# Designing a nanobody against methionine sulfoxide reductase MsrA

The target was peptide methionine sulfoxide reductase MsrA, in a sequence that may cover only one domain.

Target: MKRIILLILSMMFSFSGFAKPSAKKGGPVSTEVSYLAGGCFWGMEDLIRKLPGIIDVKVGYMGGNVNNATYNIVKTGTSGHAETVKVTFDPSKLKYEDLLLFFFKVHDPTTENRQGNDIGTQYRSEIFYTSEEQKETAERVKARVDKSGAWGKPAVTKIEKAGQFWTAEEYHQDYLVKNPGGYTCHFIRPMTF

Starting nanobody, numbered sequentially rather than by an antibody scheme: QVQLQESGGGLVQAGGSLRLSCAASGRTDSIYAMAWFRQTPGKEREFVAAIKWVGGRTLYADSVKGRLTISRGNAKNTVSLQMNVLKPDDTAVYYCAALVIETGSNRPYWGQGTQVTVSS

Predicted complex (target, then binder):
């Protein structure tokens, strides 16, 4: 009876050794997740997906108290959610710090509850961290951005612990791939921090 | 800086199949996705399918799911569109698109298009 359990555990070890690696190195490739809000998630998704080291980008909602968030609820500006991108990346190819530096180049972090012509709490600048290491890095990068003076005003970006990510409707996923030339207020600024 | 050439269009009876192909040349290292769009006279160009250049993730318009398949071709810098169970409503000029990162533009590079005609 106990010997059969040991055989089952050895088979389980074989399965765990192969779960979700995208290996280039001599071991399993780890992935890291970052949640970023910088205004309309169509434009944020479009620019972030192009970075080397990005594995996947999903658009959704985070930071509010409304469960089962939908676009119709979030677009009212009353849910407390931000339009947020879930960024899955290979940290051996793209450092979290460099992802955040890019984040600060592609959206205006100095405006409260808006991004360009998109006005509302859902369009705010916010970093949702998944670990104390991410929190510390986000605080350091935000301070670096402020010290650089590149924006002319301090970033108002919130830095908060990640909560539940509510994946947006399929219509919103990969929107600017499906609709090239579609609406965006995001672009890469030639900034140095 | 990307040039695109479509091939494989033509006339086919309803229920039939065609395979479209698109070859990219020039600055192909800047491509992050390739796509197919289609257009009928008097309408705007509509999305059909796309494939990410790295990783191969595919996207489809709802109107074509299960009937059309985008894939990387066997030849370098090619994509194809396998079109099955074709309907008269699929009659259009089909355009290949290359989606690239360029400063100041989010516009794709377009091919010249290839006509697909589906007869009853």
């Amino acid at each position: 009876m106990k010997r059969i359990i040991l055989l089952i555990l050895s088979m389980m070890f074989s399965f765990s050794g192969f779960a979700k690696p995208s290996a280039k190195k001599g071991g399993p490739v780890s992935t890291e997740v970052s949640y970023l809000a910088g205004g309309c998630f169509w434009g944020m998704e479009d620019l972030i997906r192009k970075l080397p080291g990005i594995i996947d980008v999903k658009v959704g909602y985070m930071g509010g108290n409304v469960n089962n968030a939908t676009y119709n609820i979030v677009k009212t500006g009353t849910s407390g959610h931000a339009e947020t991108v879930k960024v899955t990346f290979d940290p051996s190819k793209l450092k979290y710090e460099d992802l955040l530096l890019f984040f600060f180049k592609v959206h205006d972090p100095t405006t409260e509850n808006r991004q360009g012509n998109d006005i509302g709490t859902q369009y705010r600048s916010e970093i949702f961290y998944t670990s104390e290491e991410q929190k510390e890095t986000a605080e350091r990068v935000k301070a670096r951005v402020d010290k650089s003076g590149a924006w002319g005003k301090p970033a108002v970006t919130k830095i908060e612990k990640a909560g539940q990510f509510w994946t947006a409707e399929e219509y919103h996923q990969d929107y600017l791939v499906k609709n090239p030339g579609g609406y965006t207020c995001h672009f890469i600024r030639p900034m140095t921090f | 800086q990307v040039q695109l050439q479509e091939s494989g269009g033509g006339l086919v009876q309803a229920g039939g199949s065609l395979r479209l192909s698109c070859a990219a040349s020039g600055r192909t290292d800047s491509i992050y996705a390739m796509a197919w769009f289609r257009q009928t006279p008097g309408k705007e160009r509509e999305f059909v399918a796309a494939i990410k250049w790295v990783g191969g993730r595919t996207l489809y318009a709802d109107s074509v799911k299960g009937r059309l398949t985008i894939s990387r071709g066997n030849a370098k810098n090619t994509v194809s569109l396998q079109m099955n169970v074709l309907k008269p409503d699929d009659t259009a000029v089909y355009y290949c698109a290359a989606l690239v990162i360029e400063t100041g533009s989010n516009r794709p590079y377009w091919g010249q298009g290839t006509q697909v005609t589906v007869s009853s």

All structures were computed, and each effect came from comparing modelled interfaces, not from measurement.

## The contacts of the three CDRs

Step 1 swapped the nanobody's Tyr32 to Ser and Arg57 to Glu. Tyr32, in CDR1, had hydrogen-bonded to the target's Asp46 and rested against its Arg49 and Lys50. Arg57, in CDR2, had formed a salt bridge with target Asp174, close to the like charge of target Lys58. The pair was predicted to destabilize the complex. No reliable pose emerged, so new contacts could not be read. Serine's short reach or repulsion between glutamate and Asp174 could have been responsible.

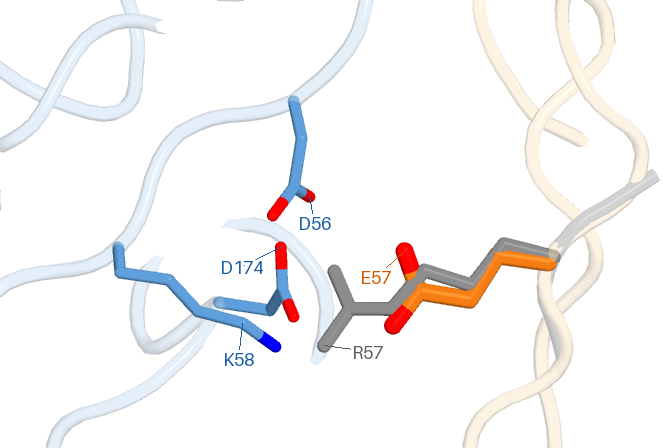
Arg57 to Glu, overlaid on the earlier pose, with the old side chain gray, the new one orange and target Asp56, Lys58 and Asp174 blue. Throughout, dashed lines are the polar contacts of just the one model drawn; the text goes by what most predictions agree on, which may be fewer bonds.

Step 2 combined Tyr32 to Gln with Asn106 to Phe, replacing the CDR1 ring and a CDR3 hydrogen bond to target Lys50. The model predicted a less stable complex and could not place the nanobody with confidence. Losing polar contacts to the same charged helix was a plausible cause.

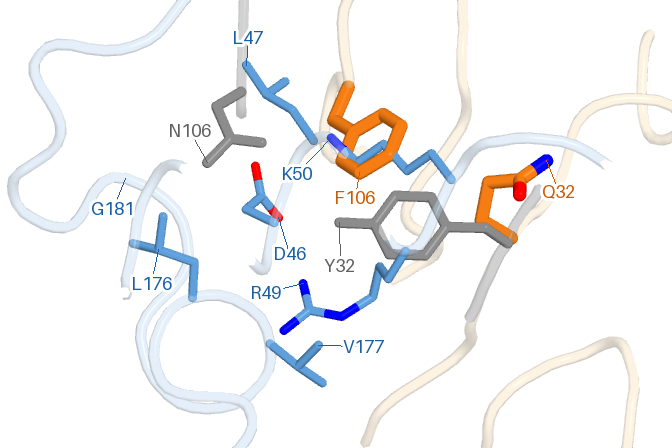
Tyr32 to Gln and Asn106 to Phe, overlaid on the earlier pose near target Asp46, Arg49 and Lys50.

In step 3, Leu99 to Thr accompanied Asn106 to Tyr. These CDR3 residues had touched target Val177 and Lys50, respectively. Destabilization was predicted, with an uncertain pose. Threonine offers less nonpolar surface than leucine, and tyrosine may have been too bulky to reproduce the asparagine's hydrogen bond.

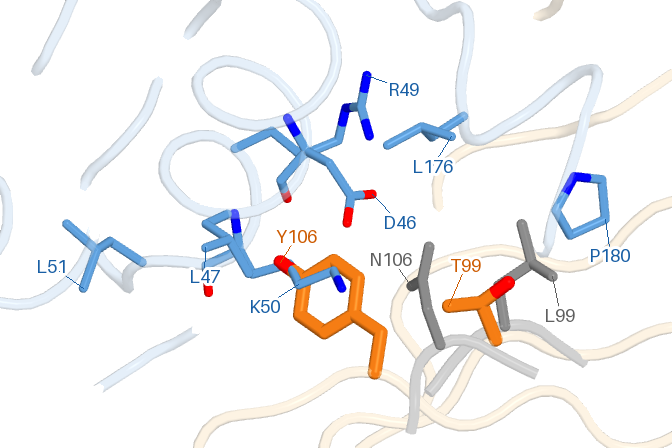
Leu99 to Thr and Asn106 to Tyr, overlaid on the earlier pose near target Lys50, Leu176 and Pro180.

Step 4 made a single swap, Arg57 to Tyr, at the salt bridge to target Asp174. It was predicted to destabilize the complex. Although no dependable pose resulted, the attraction to Asp174 seemed to matter more than any repulsion from target Lys58, since a neutral ring would remove both.

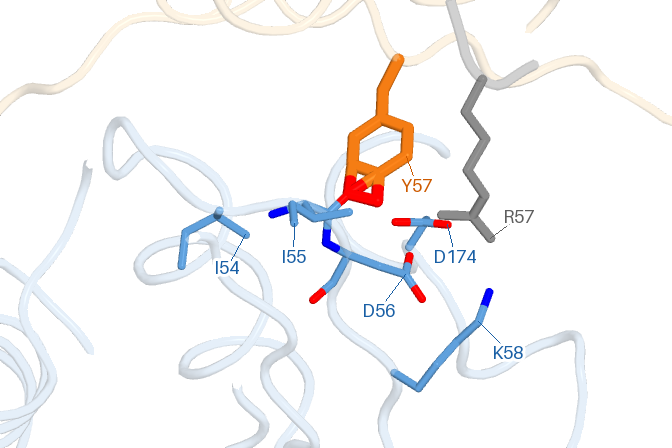
Arg57 to Tyr beside target Asp56, Lys58 and Asp174.

Step 5 changed Val100 to Ala, Ile101 to Thr and Pro108 to Glu, all in CDR3. Val100 had grazed target Lys50, Ile101 had lain against it, and Pro108 had met target Pro180. Predicted stability fell, and the binding mode was unresolved. Each swap reduced nonpolar character, but their effects could not be separated.

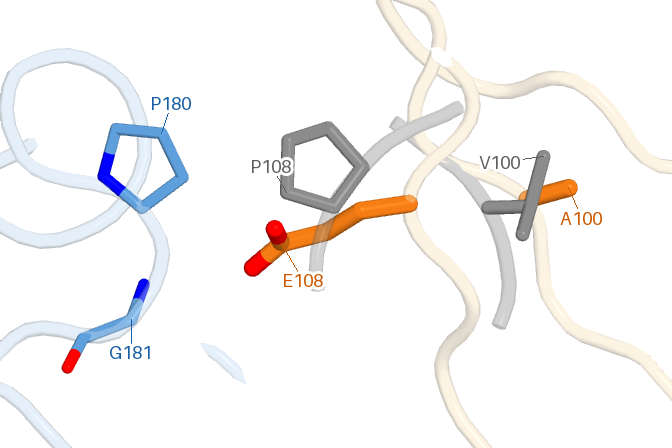
Val100 to Ala and Pro108 to Glu, overlaid on the earlier pose near target Pro180 and Gly181.

Step 6 paired Leu59 to Pro with Pro108 to Leu. Leu59, in CDR2, had covered target Asp174 and Val177, while Pro108 had touched Pro180. This combination was predicted to destabilize the complex and yielded no convincing pose. Proline restricts the backbone, so adding one and removing another may have reshaped either region.

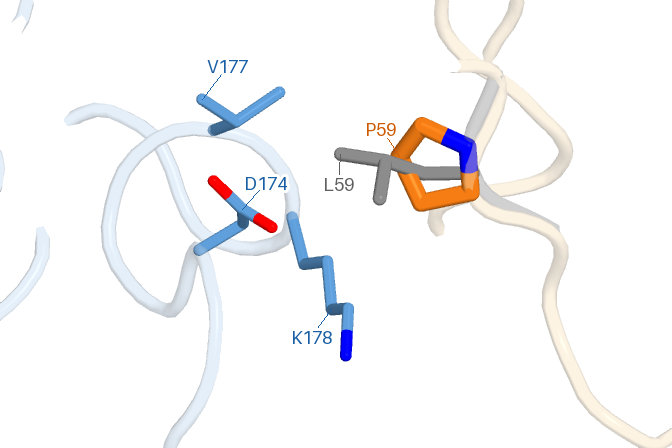
Leu59 to Pro, overlaid on the earlier pose near target Asp174, Val177 and Lys178.

Step 7 brought together Arg57 to Tyr, Ile101 to Ser and Pro108 to Ile, at the contacts with target Asp174, Lys50 and Pro180. The complex was predicted to be less stable, its arrangement unclear. Tyr57 had been unfavorable alone, so little could be inferred about its companions.

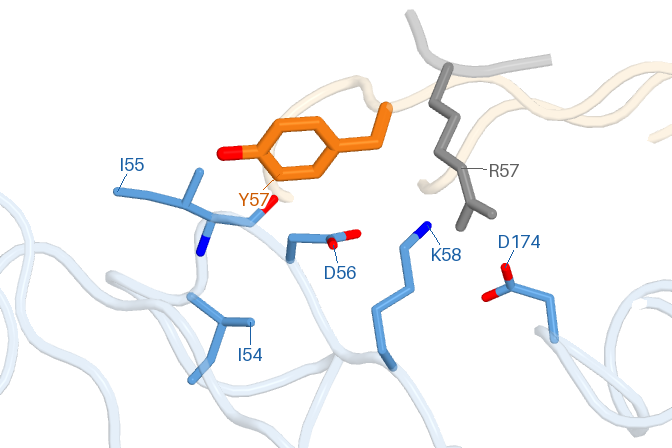
Arg57 to Tyr with target Ile54, Asp56, Lys58 and Asp174.

## CDR3 and CDR1 at the target's helices

Step 8 swapped Leu99 to Phe, Val100 to Pro and Ile101 to Met, in the stretch touching target Val177 and Lys50. Predicted stability was essentially unchanged, and the starting design remained the running best. Phe99 reached both Val177 and Pro180, Pro100 brushed Lys50, and Met101 kept the packing against it. Nanobody Lys52 gained a salt bridge to target Asp56, and nanobody Thr103 met target Ile188. However, the Leu59 contact with Val177 and the Asn106 hydrogen bond disappeared, so gains and losses may have cancelled.

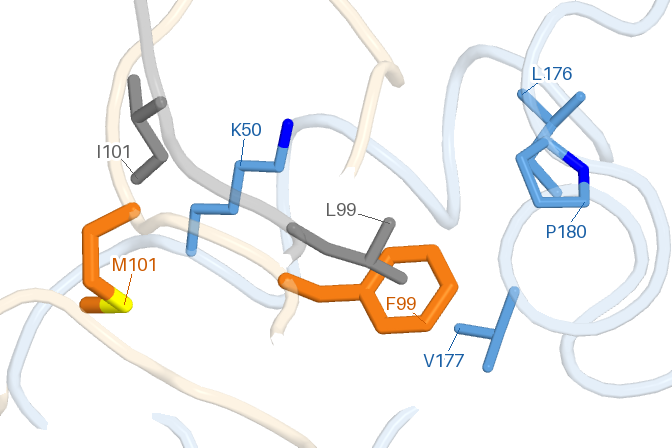
Leu99 to Phe and Ile101 to Met with target Lys50, Leu176, Val177 and Pro180.

Step 9 joined Leu99 to Phe, beside target Val177, with Ser105 to Gln, at a CDR3 position lacking a steady contact. These swaps were predicted to destabilize the complex, and no pose could be trusted. Either glutamine was unsuitable or Phe99 needed its companions from step 8.

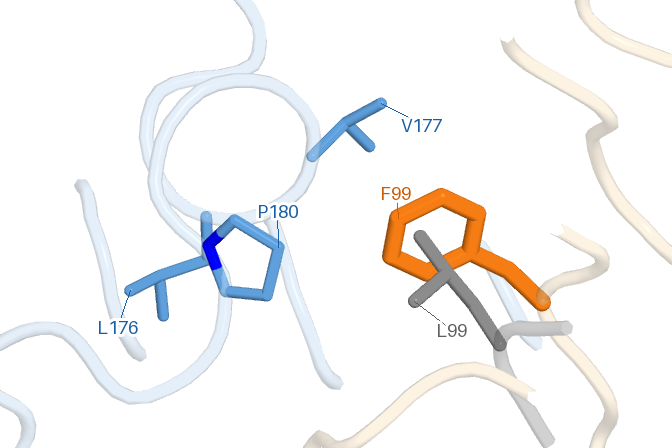
Leu99 to Phe near target Leu176, Val177 and Pro180.

Step 10 tested Tyr32 to Glu and Ile101 to Leu. Both old residues had leaned on target Lys50, and Tyr32 had also contacted Arg49 and Asp46. The prediction was destabilization, without a settled pose. Glutamate might have suited the two basic residues, but it gave up the ring and could have been repelled by Asp46.

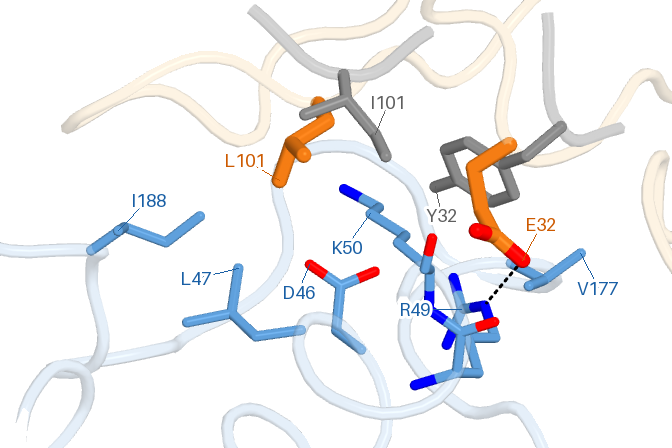
Tyr32 to Glu and Ile101 to Leu near target Asp46, Arg49 and Lys50.

Step 11, Tyr32 to Phe, removed only the hydroxyl from the residue hydrogen-bonded to target Asp46. This was predicted to destabilize the complex. The pose became uncertain, suggesting that the starting interface relied on that bond, which Ser, Gln and Glu may also have failed to reproduce.

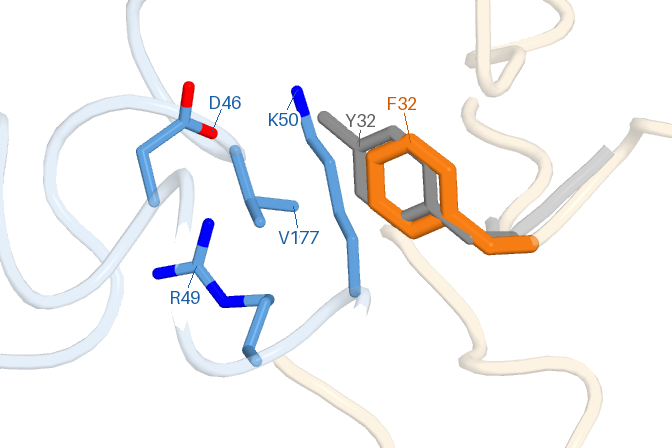
Tyr32 to Phe, overlaid on the earlier pose near target Asp46, Arg49 and Lys50.

Step 12 swapped Ile101 to Tyr where it had packed against target Lys50. A less stable complex was predicted, with no well-defined pose. A rigid ring may have fitted the lysine's hydrocarbon stem less readily than isoleucine or the flexible methionine of step 8.

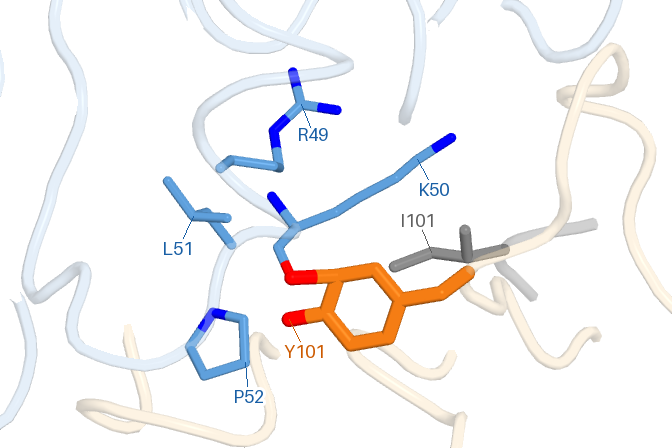
Ile101 to Tyr beside target Arg49, Lys50, Leu51 and Pro52.

## The charged helix and the neighboring loop

Step 13 combined Ala33 to Asp with Asn106 to Arg. Ala33, in CDR1, had made no lasting contact, and Asn106 had hydrogen-bonded to target Lys50. Together they were predicted to stabilize the complex, and the variant became the running best. The pose shifted, and Asp33 formed a salt bridge with target Arg49. Arg106 formed another with target Asp46, lay against Leu176 and hydrogen-bonded to the backbones of Leu176 and Pro180.

Elsewhere, nanobody Tyr32 bonded to the Lys50 backbone, Ile101 moved from Lys50 to target Leu47, Thr103 reached target Pro190, and Arg57 left the vicinity of Lys58. Matching both charges of the helix probably helped, although neither swap was tested alone.

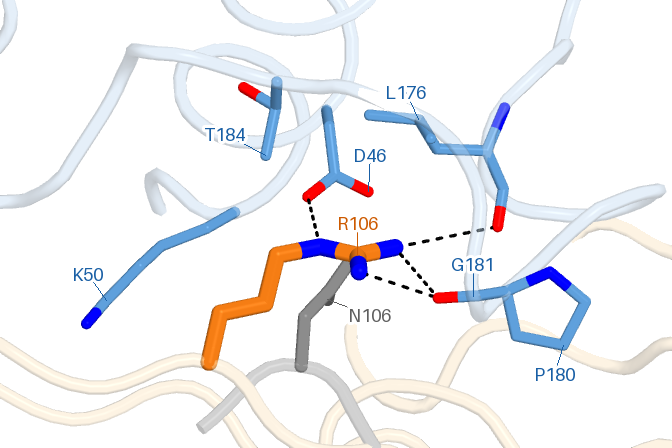
Asn106 to Arg with target Asp46, Lys50, Leu176 and Pro180.

Step 14 swapped Ser105 to Ile in this design, at a position still without a steady partner. It was predicted to stabilize the complex greatly and was carried forward. Ile105 packed against target Phe187. Nanobody Leu99 gained contact with Pro180, Ile101 returned from Leu47 to Lys50, and Thr103 released Pro190. A branched hydrocarbon suits an aromatic neighbor, as the polar glutamine of step 9 perhaps did not, though resettling of CDR3 may also have contributed.

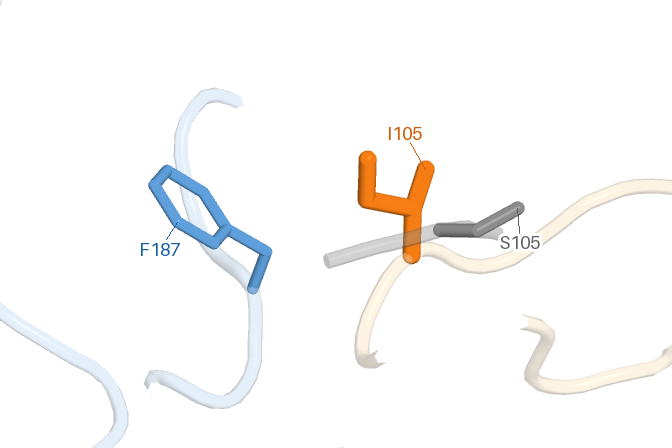
Ser105 to Ile beside target Phe187.

## CDR2 and CDR3 around Arg49 and Val177

Step 15 changed Lys52 to Phe, Trp53 to Lys and Leu99 to Gln. In CDR2, Lys52 had hydrogen-bonded to the backbone of target Arg49, while Trp53 had no persistent contact. Leu99 had rested on target Pro180. A large stabilization was predicted, making this the running best.

Phe52 lay against target Arg49 and Val177, Lys53 found no steady partner, and Gln99 only skimmed target Leu176 and Pro180. Nanobody Asp33 added a salt bridge to Lys50, and Val54 met target Lys50 and Leu51. Arg106 lost its packing against Asp46 but kept the salt bridge. Replacing a positive charge near a basic patch with a ring plausibly helped, but the gain belonged to the three swaps together.

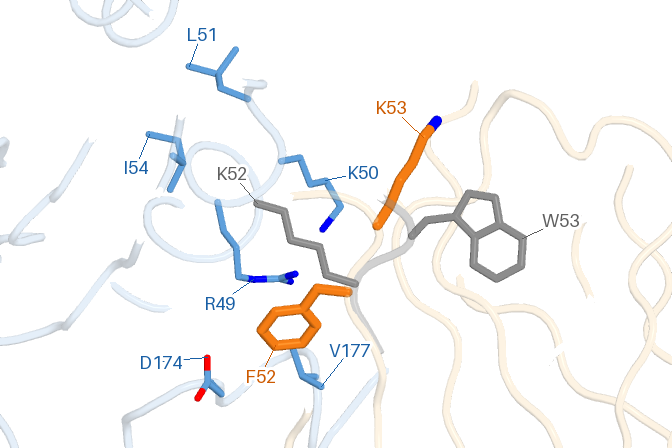
Lys52 to Phe and Trp53 to Lys near target Arg49, Lys50, Leu51 and Val177.

Step 16 swapped Ala50 to Pro, Phe52 to Leu and Arg106 to Ile. Ala50, in CDR2, had lightly touched target Val177, and Phe52 had spanned Arg49 and Val177. Arg106 had engaged target Asp46, Leu176, Thr184 and the Pro180 backbone. The set was predicted to destabilize the complex severely, leaving no credible pose. Isoleucine cannot supply arginine's polar bonds, but the lost ring or the added proline could also have mattered.

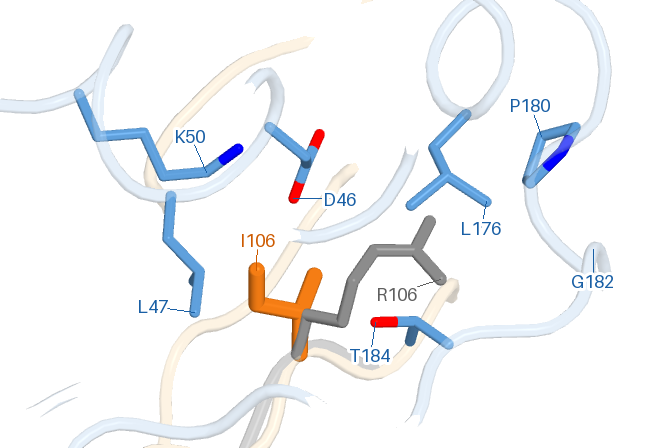
Arg106 to Ile, overlaid on the earlier pose near target Asp46, Leu176, Pro180 and Thr184.

## The whole interface

The best design overall came from step 15 and carried Ala33 to Asp, Lys52 to Phe, Trp53 to Lys, Leu99 to Gln, Ser105 to Ile and Asn106 to Arg. It was predicted to form a far more stable complex than the start, with a confidently modelled interface.

Final nanobody: QVQLQESGGGLVQAGGSLRLSCAASGRTDSIYDMAWFRQTPGKEREFVAAIFKVGGRTLYADSVKGRLTISRGNAKNTVSLQMNVLKPDDTAVYYCAAQVIETGIRRPYWGQGTQVTVSS

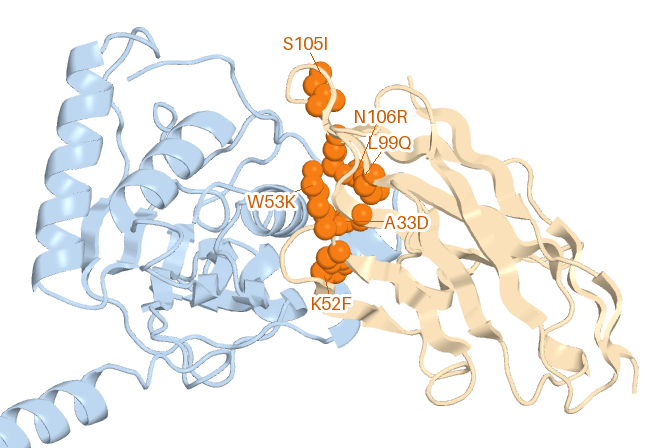
The final complex, with the target pale blue, the nanobody pale orange and the side chains that differ from the start as orange spheres.

The predictions favored matched charges: nanobody Asp33 against target Arg49 and Lys50, despite nearby Asp46, Arg106 against target Asp46, and Arg57 against target Asp174. Around these they favored packing, with nanobody Phe52 on Arg49 and Val177, and Tyr32, Val54 and Ile101 on Lys50. Nanobody Leu59, Pro108 and the framework aromatics Phe37, Phe47 and Trp110 covered the target's stretch from Asp174 to Pro180, while Gly104 made a backbone hydrogen bond with target Ile188. Isoleucine was strongly favored at nanobody position 105, although its Phe187 contact was not evident in the final model.

In the starting design, the predictions disfavored removing the Tyr32 hydroxyl, or placing tyrosine at position 57 or 101. Nonpolar or aromatic residues at 106 and replacements of Pro108 also fared poorly, but only in combinations, so those cautions were less certain.